Biochemist: The site on this clostridial DUF3006 domain-containing protein mixes greasy helical side chains with arginines and nearby aspartates. How does a nanobody cover the hydrophobic surface while satisfying those charges?

The target: MKSIDRFEGDIAIIDDDGKLYGMRRDMLPSDAAEGDIIAADEHGNITIQKEATDAWRLSLRQRLMLLSDESKRD

The starting nanobody: QVQLQESGGGLVQAGGSLRLSCAASGNISGISVTGWYRQAPGKEREFVAGIEHHFTLYADSVKGRFTISRDNAKNTVYLQMNSLKPEDTAVYYCAALDSVTGPSYWGQGTQVTVSS

Structural biologist: Every structure and outcome here is a prediction, with no measured affinity behind it. Numbering is sequential along each chain, not an antibody scheme. Initially, the binder's Val33 and Phe47 lie against target Leu64, its Glu52 pairs with target Arg63, and its His54 reaches target Asp15. Mutations accumulate only when a round improves on the running best.

Biochemist: Summarise the binding consequence of H54G with F55L, both in CDR2.

Structural biologist: Greatly enhanced predicted binding, so both stay. His54 gives up target Asp5 and Asp15, while Gly54 makes a backbone-to-backbone hydrogen bond with target Gly35. Phe55 lay against target Ile37, Thr53 and Trp56; Leu55 nestles among Gly35, Trp56, Arg57 and Leu60. The smaller pair probably lets the loop sit closer.

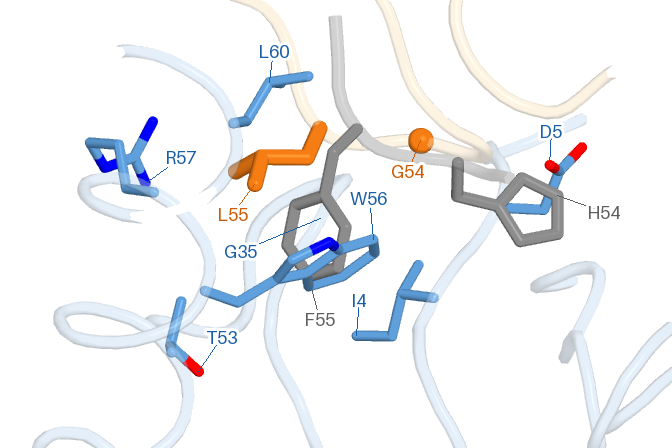
F55L and H54G near target Gly35, Trp56 and Leu60, with old side chains gray, new ones orange and target residues blue. Each close-up shows one of several predicted models, with close polar atoms joined by dashes; the text follows the consensus of the predictions, so the two can differ.

Biochemist: G54H with P103A: good idea or bad idea?

Structural biologist: Bad idea; predicted binding drops sharply. His54 regains target Asp5 and Asp15, but the backbone bond and Leu55's contact with target Gly35 disappear. Position 103 in CDR3 has no steady contact either way, so I suspect the histidine.

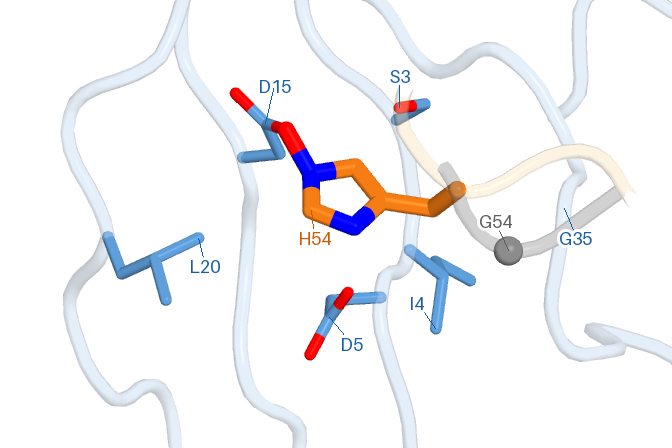
G54H near target Asp5, Asp15 and Gly35.

Biochemist: Does the G50L, I51F, L55F variant outperform the running best?

Structural biologist: No, it is predicted to underperform badly, with no reliable binding pose. The binder's Gly50 and Ile51 only grazed target Leu64 and Leu60, respectively. Three larger side chains may overcrowd CDR2.

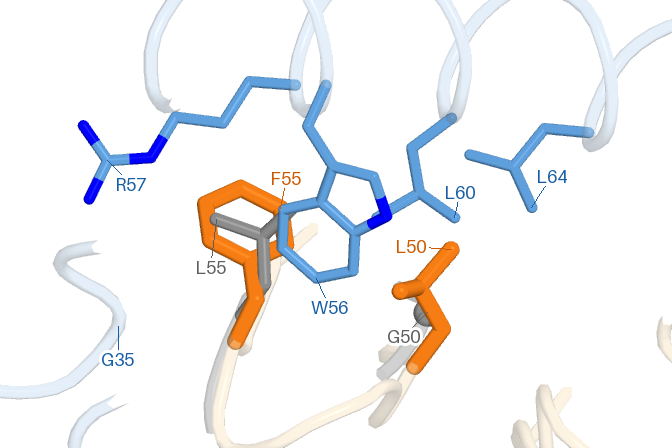
L55F and G50L near target Trp56, Leu60 and Leu64.

Biochemist: In the model, do H53K and L57T tighten or loosen the complex?

Structural biologist: They tighten the modelled complex greatly, and both carry forward. Lys53 turns histidine's hydrogen bond with target Asp15 into a salt bridge and still lies against target Trp56. Thr57 keeps target Leu60 and Arg61 but releases Arg57 and Leu64, while binder Phe47 and the Tyr58 backbone gain Arg61. Either the charge pair or the compact threonine could be responsible.

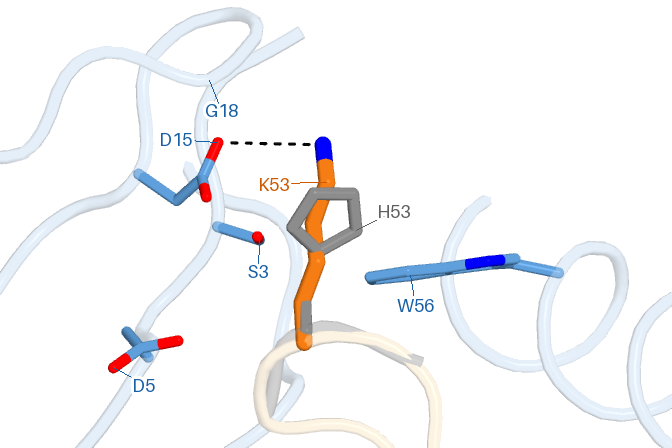
H53K near target Asp15 and Trp56.

Biochemist: Would L55F, Y58P and S104K together bind better or worse?

Structural biologist: Far worse by prediction, and the complex cannot be placed confidently. Leu55's packing, the Tyr58 backbone bond to target Arg61 and Ser104's contact with target Leu67 are all at stake. Proline lacks an amide hydrogen and constrains the backbone, but any of the three could be at fault.

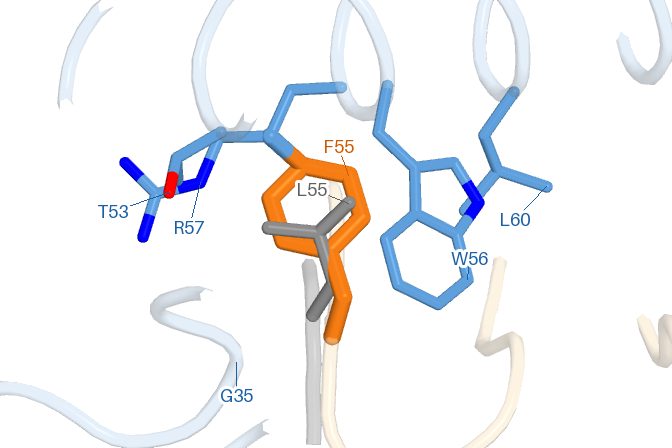
L55F near target Gly35, Trp56 and Leu60.

Biochemist: Do G35S, L55Y and L97H leave binding intact?

Structural biologist: No, they severely impair predicted binding. Tyr55 keeps target Arg57 and Leu60 but loses Gly35 and Trp56, and Gly54's backbone bond goes, suggesting that the ring displaces the loop. Binder position 35 still only brushes target Leu64, which His97 now contacts.

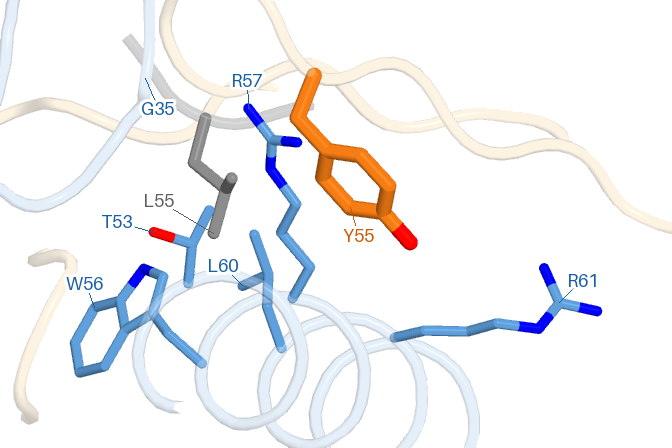
L55Y near target Trp56, Arg57 and Leu60.

Biochemist: What is the consequence of G50F with E52Q?

Structural biologist: Much reduced predicted binding, without a credible pose. Glu52 hydrogen-bonded to target Trp56 and paired with target Arg63. Neutral glutamine cannot form that salt bridge, and phenylalanine may not fit where Gly50 skimmed target Leu60 and Leu64.

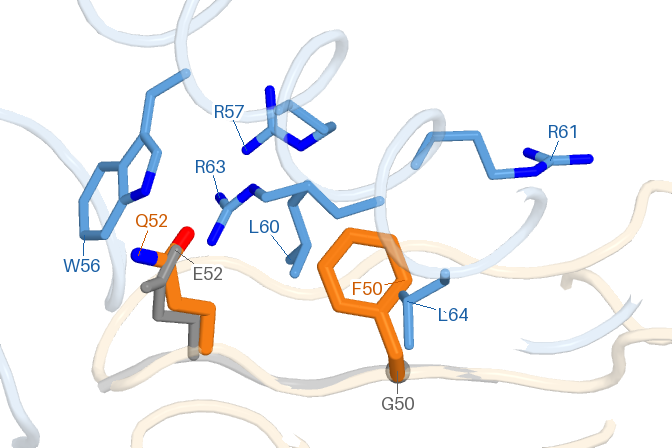
E52Q and G50F, laid onto the earlier design's pose, near target Trp56, Arg63 and Leu64.

Biochemist: E52D with K53R: good idea or bad?

Structural biologist: Bad idea; predicted binding drops. Asp52 keeps target Trp56 and Leu60, and Arg53 keeps target Asp15 and Trp56, but both salt bridges vanish. Preserving charge apparently does not guarantee the pairing geometry, and a new bond from the binder's Ser99 backbone to target Arg63 does not compensate.

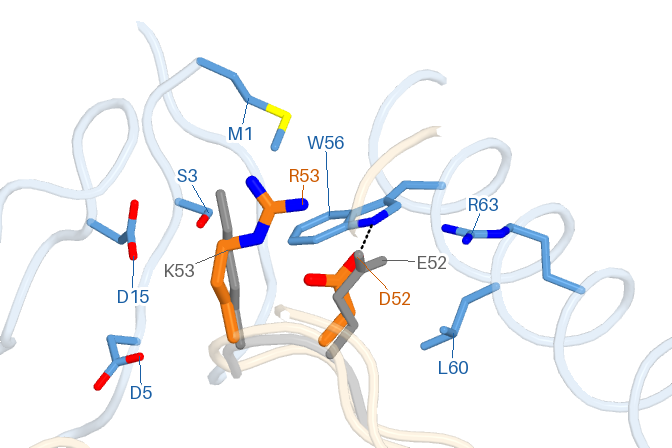
K53R and E52D near target Asp15, Trp56 and Arg63.

Biochemist: Does L55T with T57Q outperform the running best?

Structural biologist: No, it falls far behind in the prediction and finds no dependable pose. Threonine offers less hydrophobic surface than Leu55 for target Trp56 and Leu60, while glutamine puts a longer polar chain where Thr57 met target Leu60 and Arg61. Both may matter.

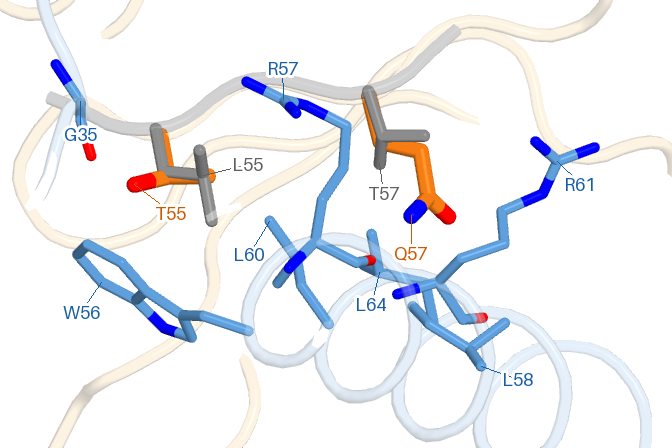
L55T and T57Q, laid onto the earlier design's pose, near target Trp56, Leu60 and Arg61.

Biochemist: Do V33N and L55I tighten or loosen the complex?

Structural biologist: They loosen the modelled complex greatly, leaving its arrangement uncertain. Val33 in CDR1 covered target Leu60 and Leu64, poor partners for asparagine's amide. Isoleucine branches nearer the backbone than Leu55 and may fit differently against target Trp56.

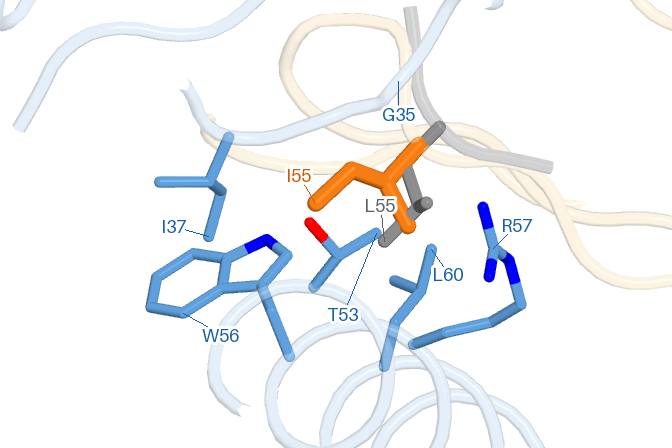
L55I near target Gly35, Trp56 and Leu60.

Biochemist: Would G50W with T57W bind better or worse?

Structural biologist: Much worse, the prediction says, with no trustworthy pose. The binder's Gly50 and Thr57 both border target Leu60, and two indole rings there probably exceed the available room.

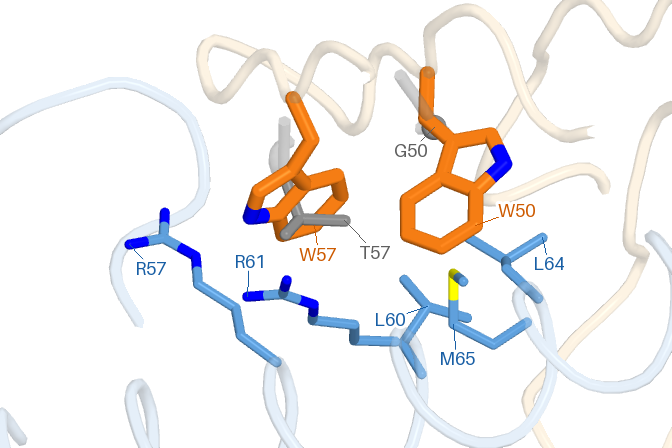
G50W and T57W near target Leu60, Arg61 and Leu64.

Biochemist: Do T34V, P103R and S104G leave binding intact?

Structural biologist: Yes, and they improve predicted binding, so all three join the running best. Binder position 34 still grazes target Leu64, position 103 has no steady partner, and Gly104 mostly releases target Leu67. In the framework, Arg45 gains a hydrogen bond to target Ser71 and Trp106 meets target Ser68, while Tyr37 and Glu44 lose some packing. The contacts do not clearly explain the gain.

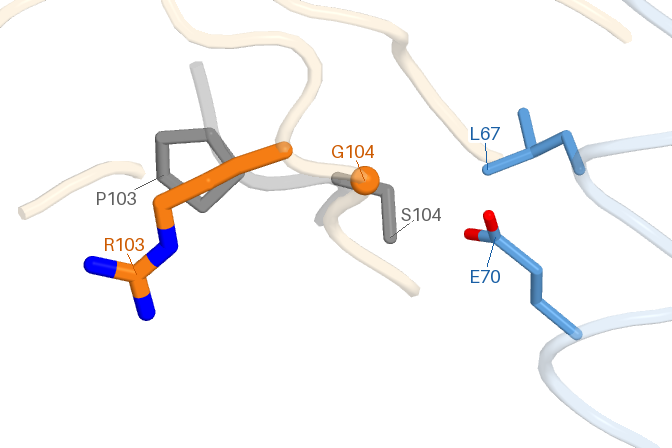
S104G and P103R near target Leu67 and Glu70.

Biochemist: Summarise the effect of V34D with L55Y.

Structural biologist: Reduced predicted binding. Tyr55 again loses target Gly35 and Trp56, and the backbone bonds from binder Gly54 and Thr56 disappear. Lys53 shifts toward target Ser3 and Asp5, as in the earlier tyrosine variant, which points to the ring. Asp34 hardly reaches target Leu64, though its charge could disturb the nanobody itself.

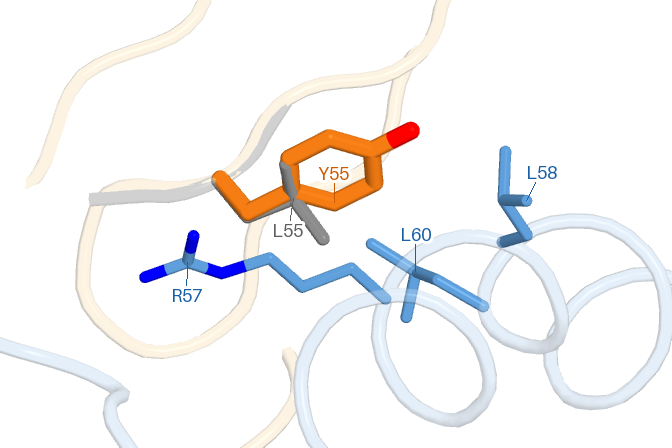
L55Y, with the old binder laid onto the new pose, near target Arg57, Leu58 and Leu60.

Biochemist: I51V with E52M: good idea or bad?

Structural biologist: Bad idea; predicted binding plunges and no convincing pose emerges. Ile51 only skimmed target Leu60. Methionine is the likelier culprit, since it cannot replace Glu52's carboxylate against target Trp56 and Arg63.

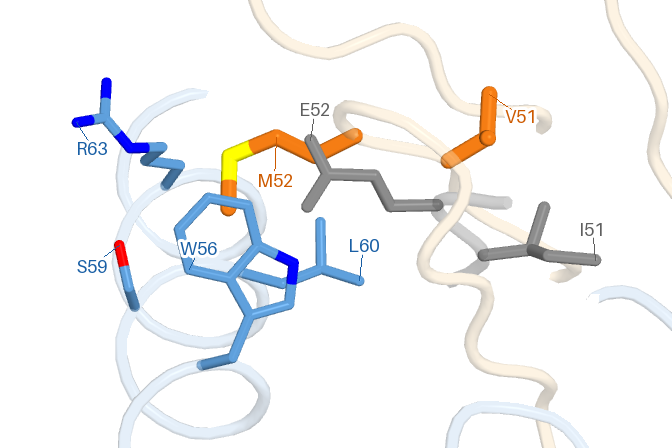
E52M and I51V near target Trp56, Leu60 and Arg63.

Biochemist: Does G54D with Y58L outperform the running best?

Structural biologist: No, it is predicted to do far worse. Asp54 trades the bond with target Gly35 for hydrogen bonds to target Ser3 and the Asp5 backbone, placing two negative charges close together. Binder Arg70 also loses its salt bridge to Asp5. Leu58 preserves the backbone bond to target Arg61, so the aspartate looks responsible.

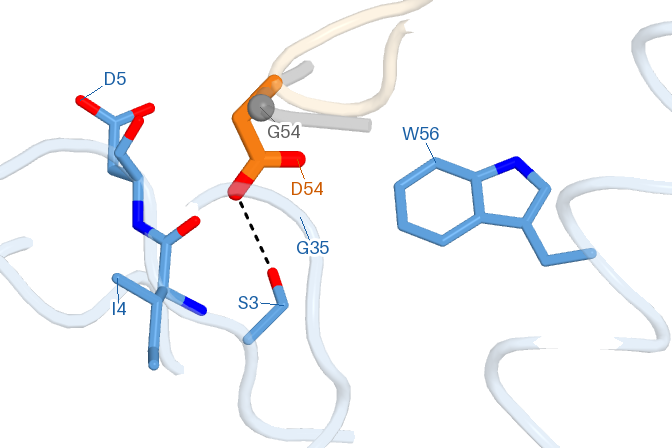
G54D near target Ser3, Asp5 and Gly35.

Biochemist: Do L55I and T57I tighten or loosen things?

Structural biologist: They loosen the modelled complex considerably. Ile55 keeps leucine's partners, and Ile57 adds target Arg57 and Leu64, but the hydrogen bond Thr57 makes to target Arg61 in the running best is gone. Binder Phe47 loses Arg61 too, and Arg70 loses target Asp5. Extra hydrophobic contact seems a poor exchange for those interactions.

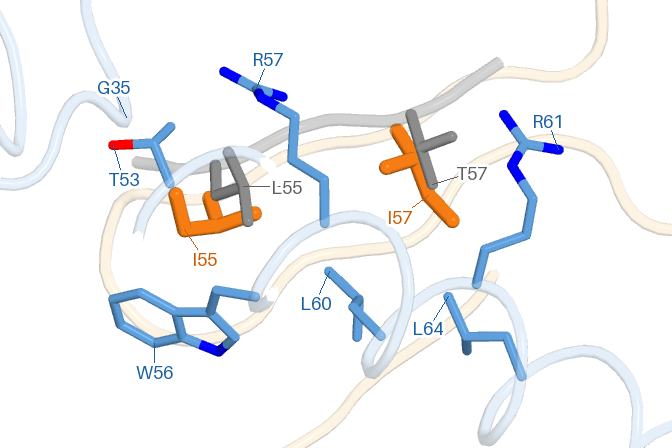
L55I and T57I near target Trp56, Leu60 and Arg61.

Biochemist: Would G54R with L55G bind better or worse?

Structural biologist: Far worse in the prediction, with no settled pose. Arginine might seem suited to the target's aspartates, but it adds bulk where Gly54 approached target Gly35. Meanwhile, Gly55 removes the side chain that covered target Trp56 and Leu60.

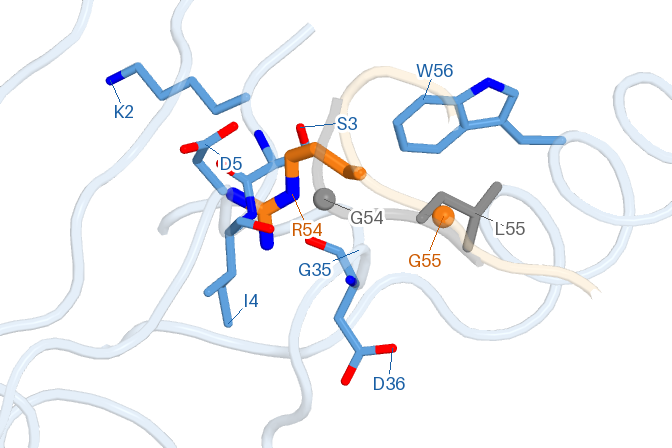
G54R and L55G, laid onto the earlier design's pose, near target Asp5, Gly35 and Trp56.

Biochemist: Do E52D, T57L and V100I leave binding intact?

Structural biologist: No, they heavily impair predicted binding. Asp52 keeps the salt bridge to target Arg63 this time, so aspartate can reach it. Leu57 still touches target Arg61 but loses the hydrogen bond and target Leu60. Binder Phe47 releases Arg61, and Arg45 loses its bonds to target Ser71 and Lys72. Position 100 has no steady contact. I suspect the leucine, though it is not tested alone.

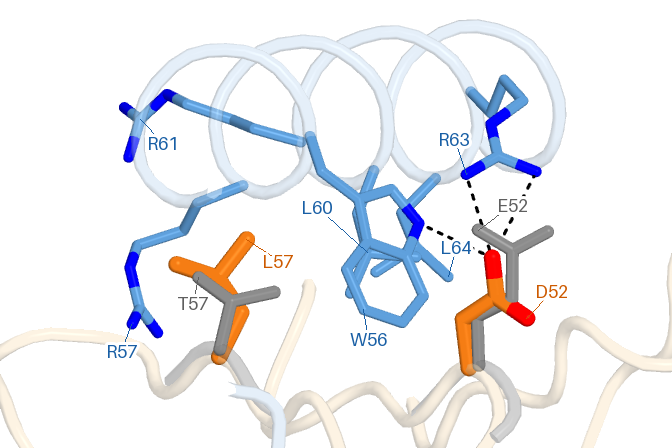
E52D and T57L near target Trp56, Arg61 and Arg63.

Biochemist: And the consequence of I51V with Y58R?

Structural biologist: Essentially unaltered predicted binding, so the running best stands. Val51 grazes target Leu60 as isoleucine did. Arg58 loses the backbone bond to target Arg61, while binder Arg70 gains one to the backbone of target Asp5. Tolerance of valine here strengthens the case against E52M earlier.

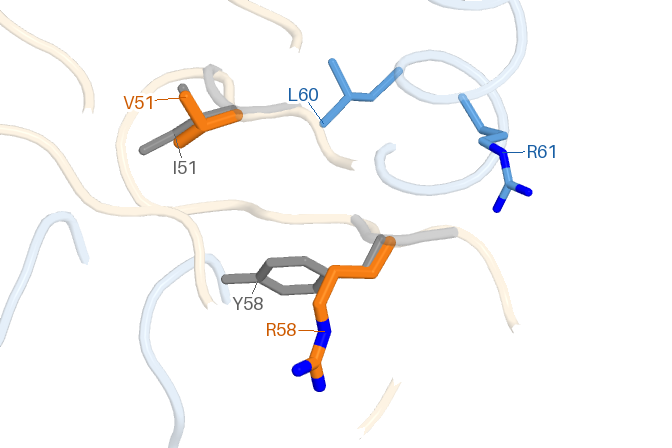
Y58R and I51V near target Leu60 and Arg61.

Biochemist: Which design comes out best overall?

Structural biologist: The one carrying T34V, H53K, H54G, F55L, L57T, P103R and S104G. Its interface is confidently modelled, and it is predicted to bind far better than the start.

Its sequence: QVQLQESGGGLVQAGGSLRLSCAASGNISGISVVGWYRQAPGKEREFVAGIEKGLTTYADSVKGRFTISRDNAKNTVYLQMNSLKPEDTAVYYCAALDSVTGRGYWGQGTQVTVSS

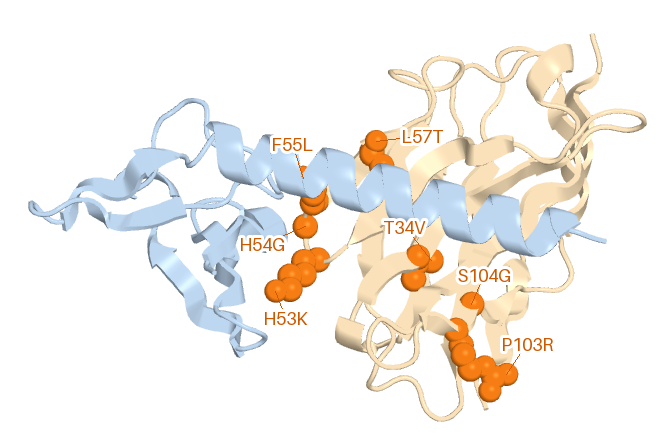
The whole final complex, with the target pale blue, the binder pale orange and side chains that differ from the start as orange spheres.

Biochemist: So what does this target want from a binder?

Structural biologist: The predictions favor a compact CDR2 with well-placed charges. Glu52 serves target Trp56 and Arg63, Lys53 pairs with target Asp15, and Gly54 lets the backbone meet target Gly35. Position 55 suits leucine, against target Trp56 and Leu60, and position 57 suits a small hydroxyl side chain beside target Arg61. Further along, the binder's hydrophobic Val33, Tyr37, Phe47 and Trp106 cover the helical surface from target Leu60 to Ser68, with Glu44 and Arg45 engaging target Lys72 and Ser71.

The predictions disfavor bulk at binder positions 50 and 54, an acid facing target Asp5, a neutral residue at 52, rings or shorter or beta-branched side chains at 55, and anything larger than threonine at 57. Because the mutations come in groups, each of these preferences remains an inference.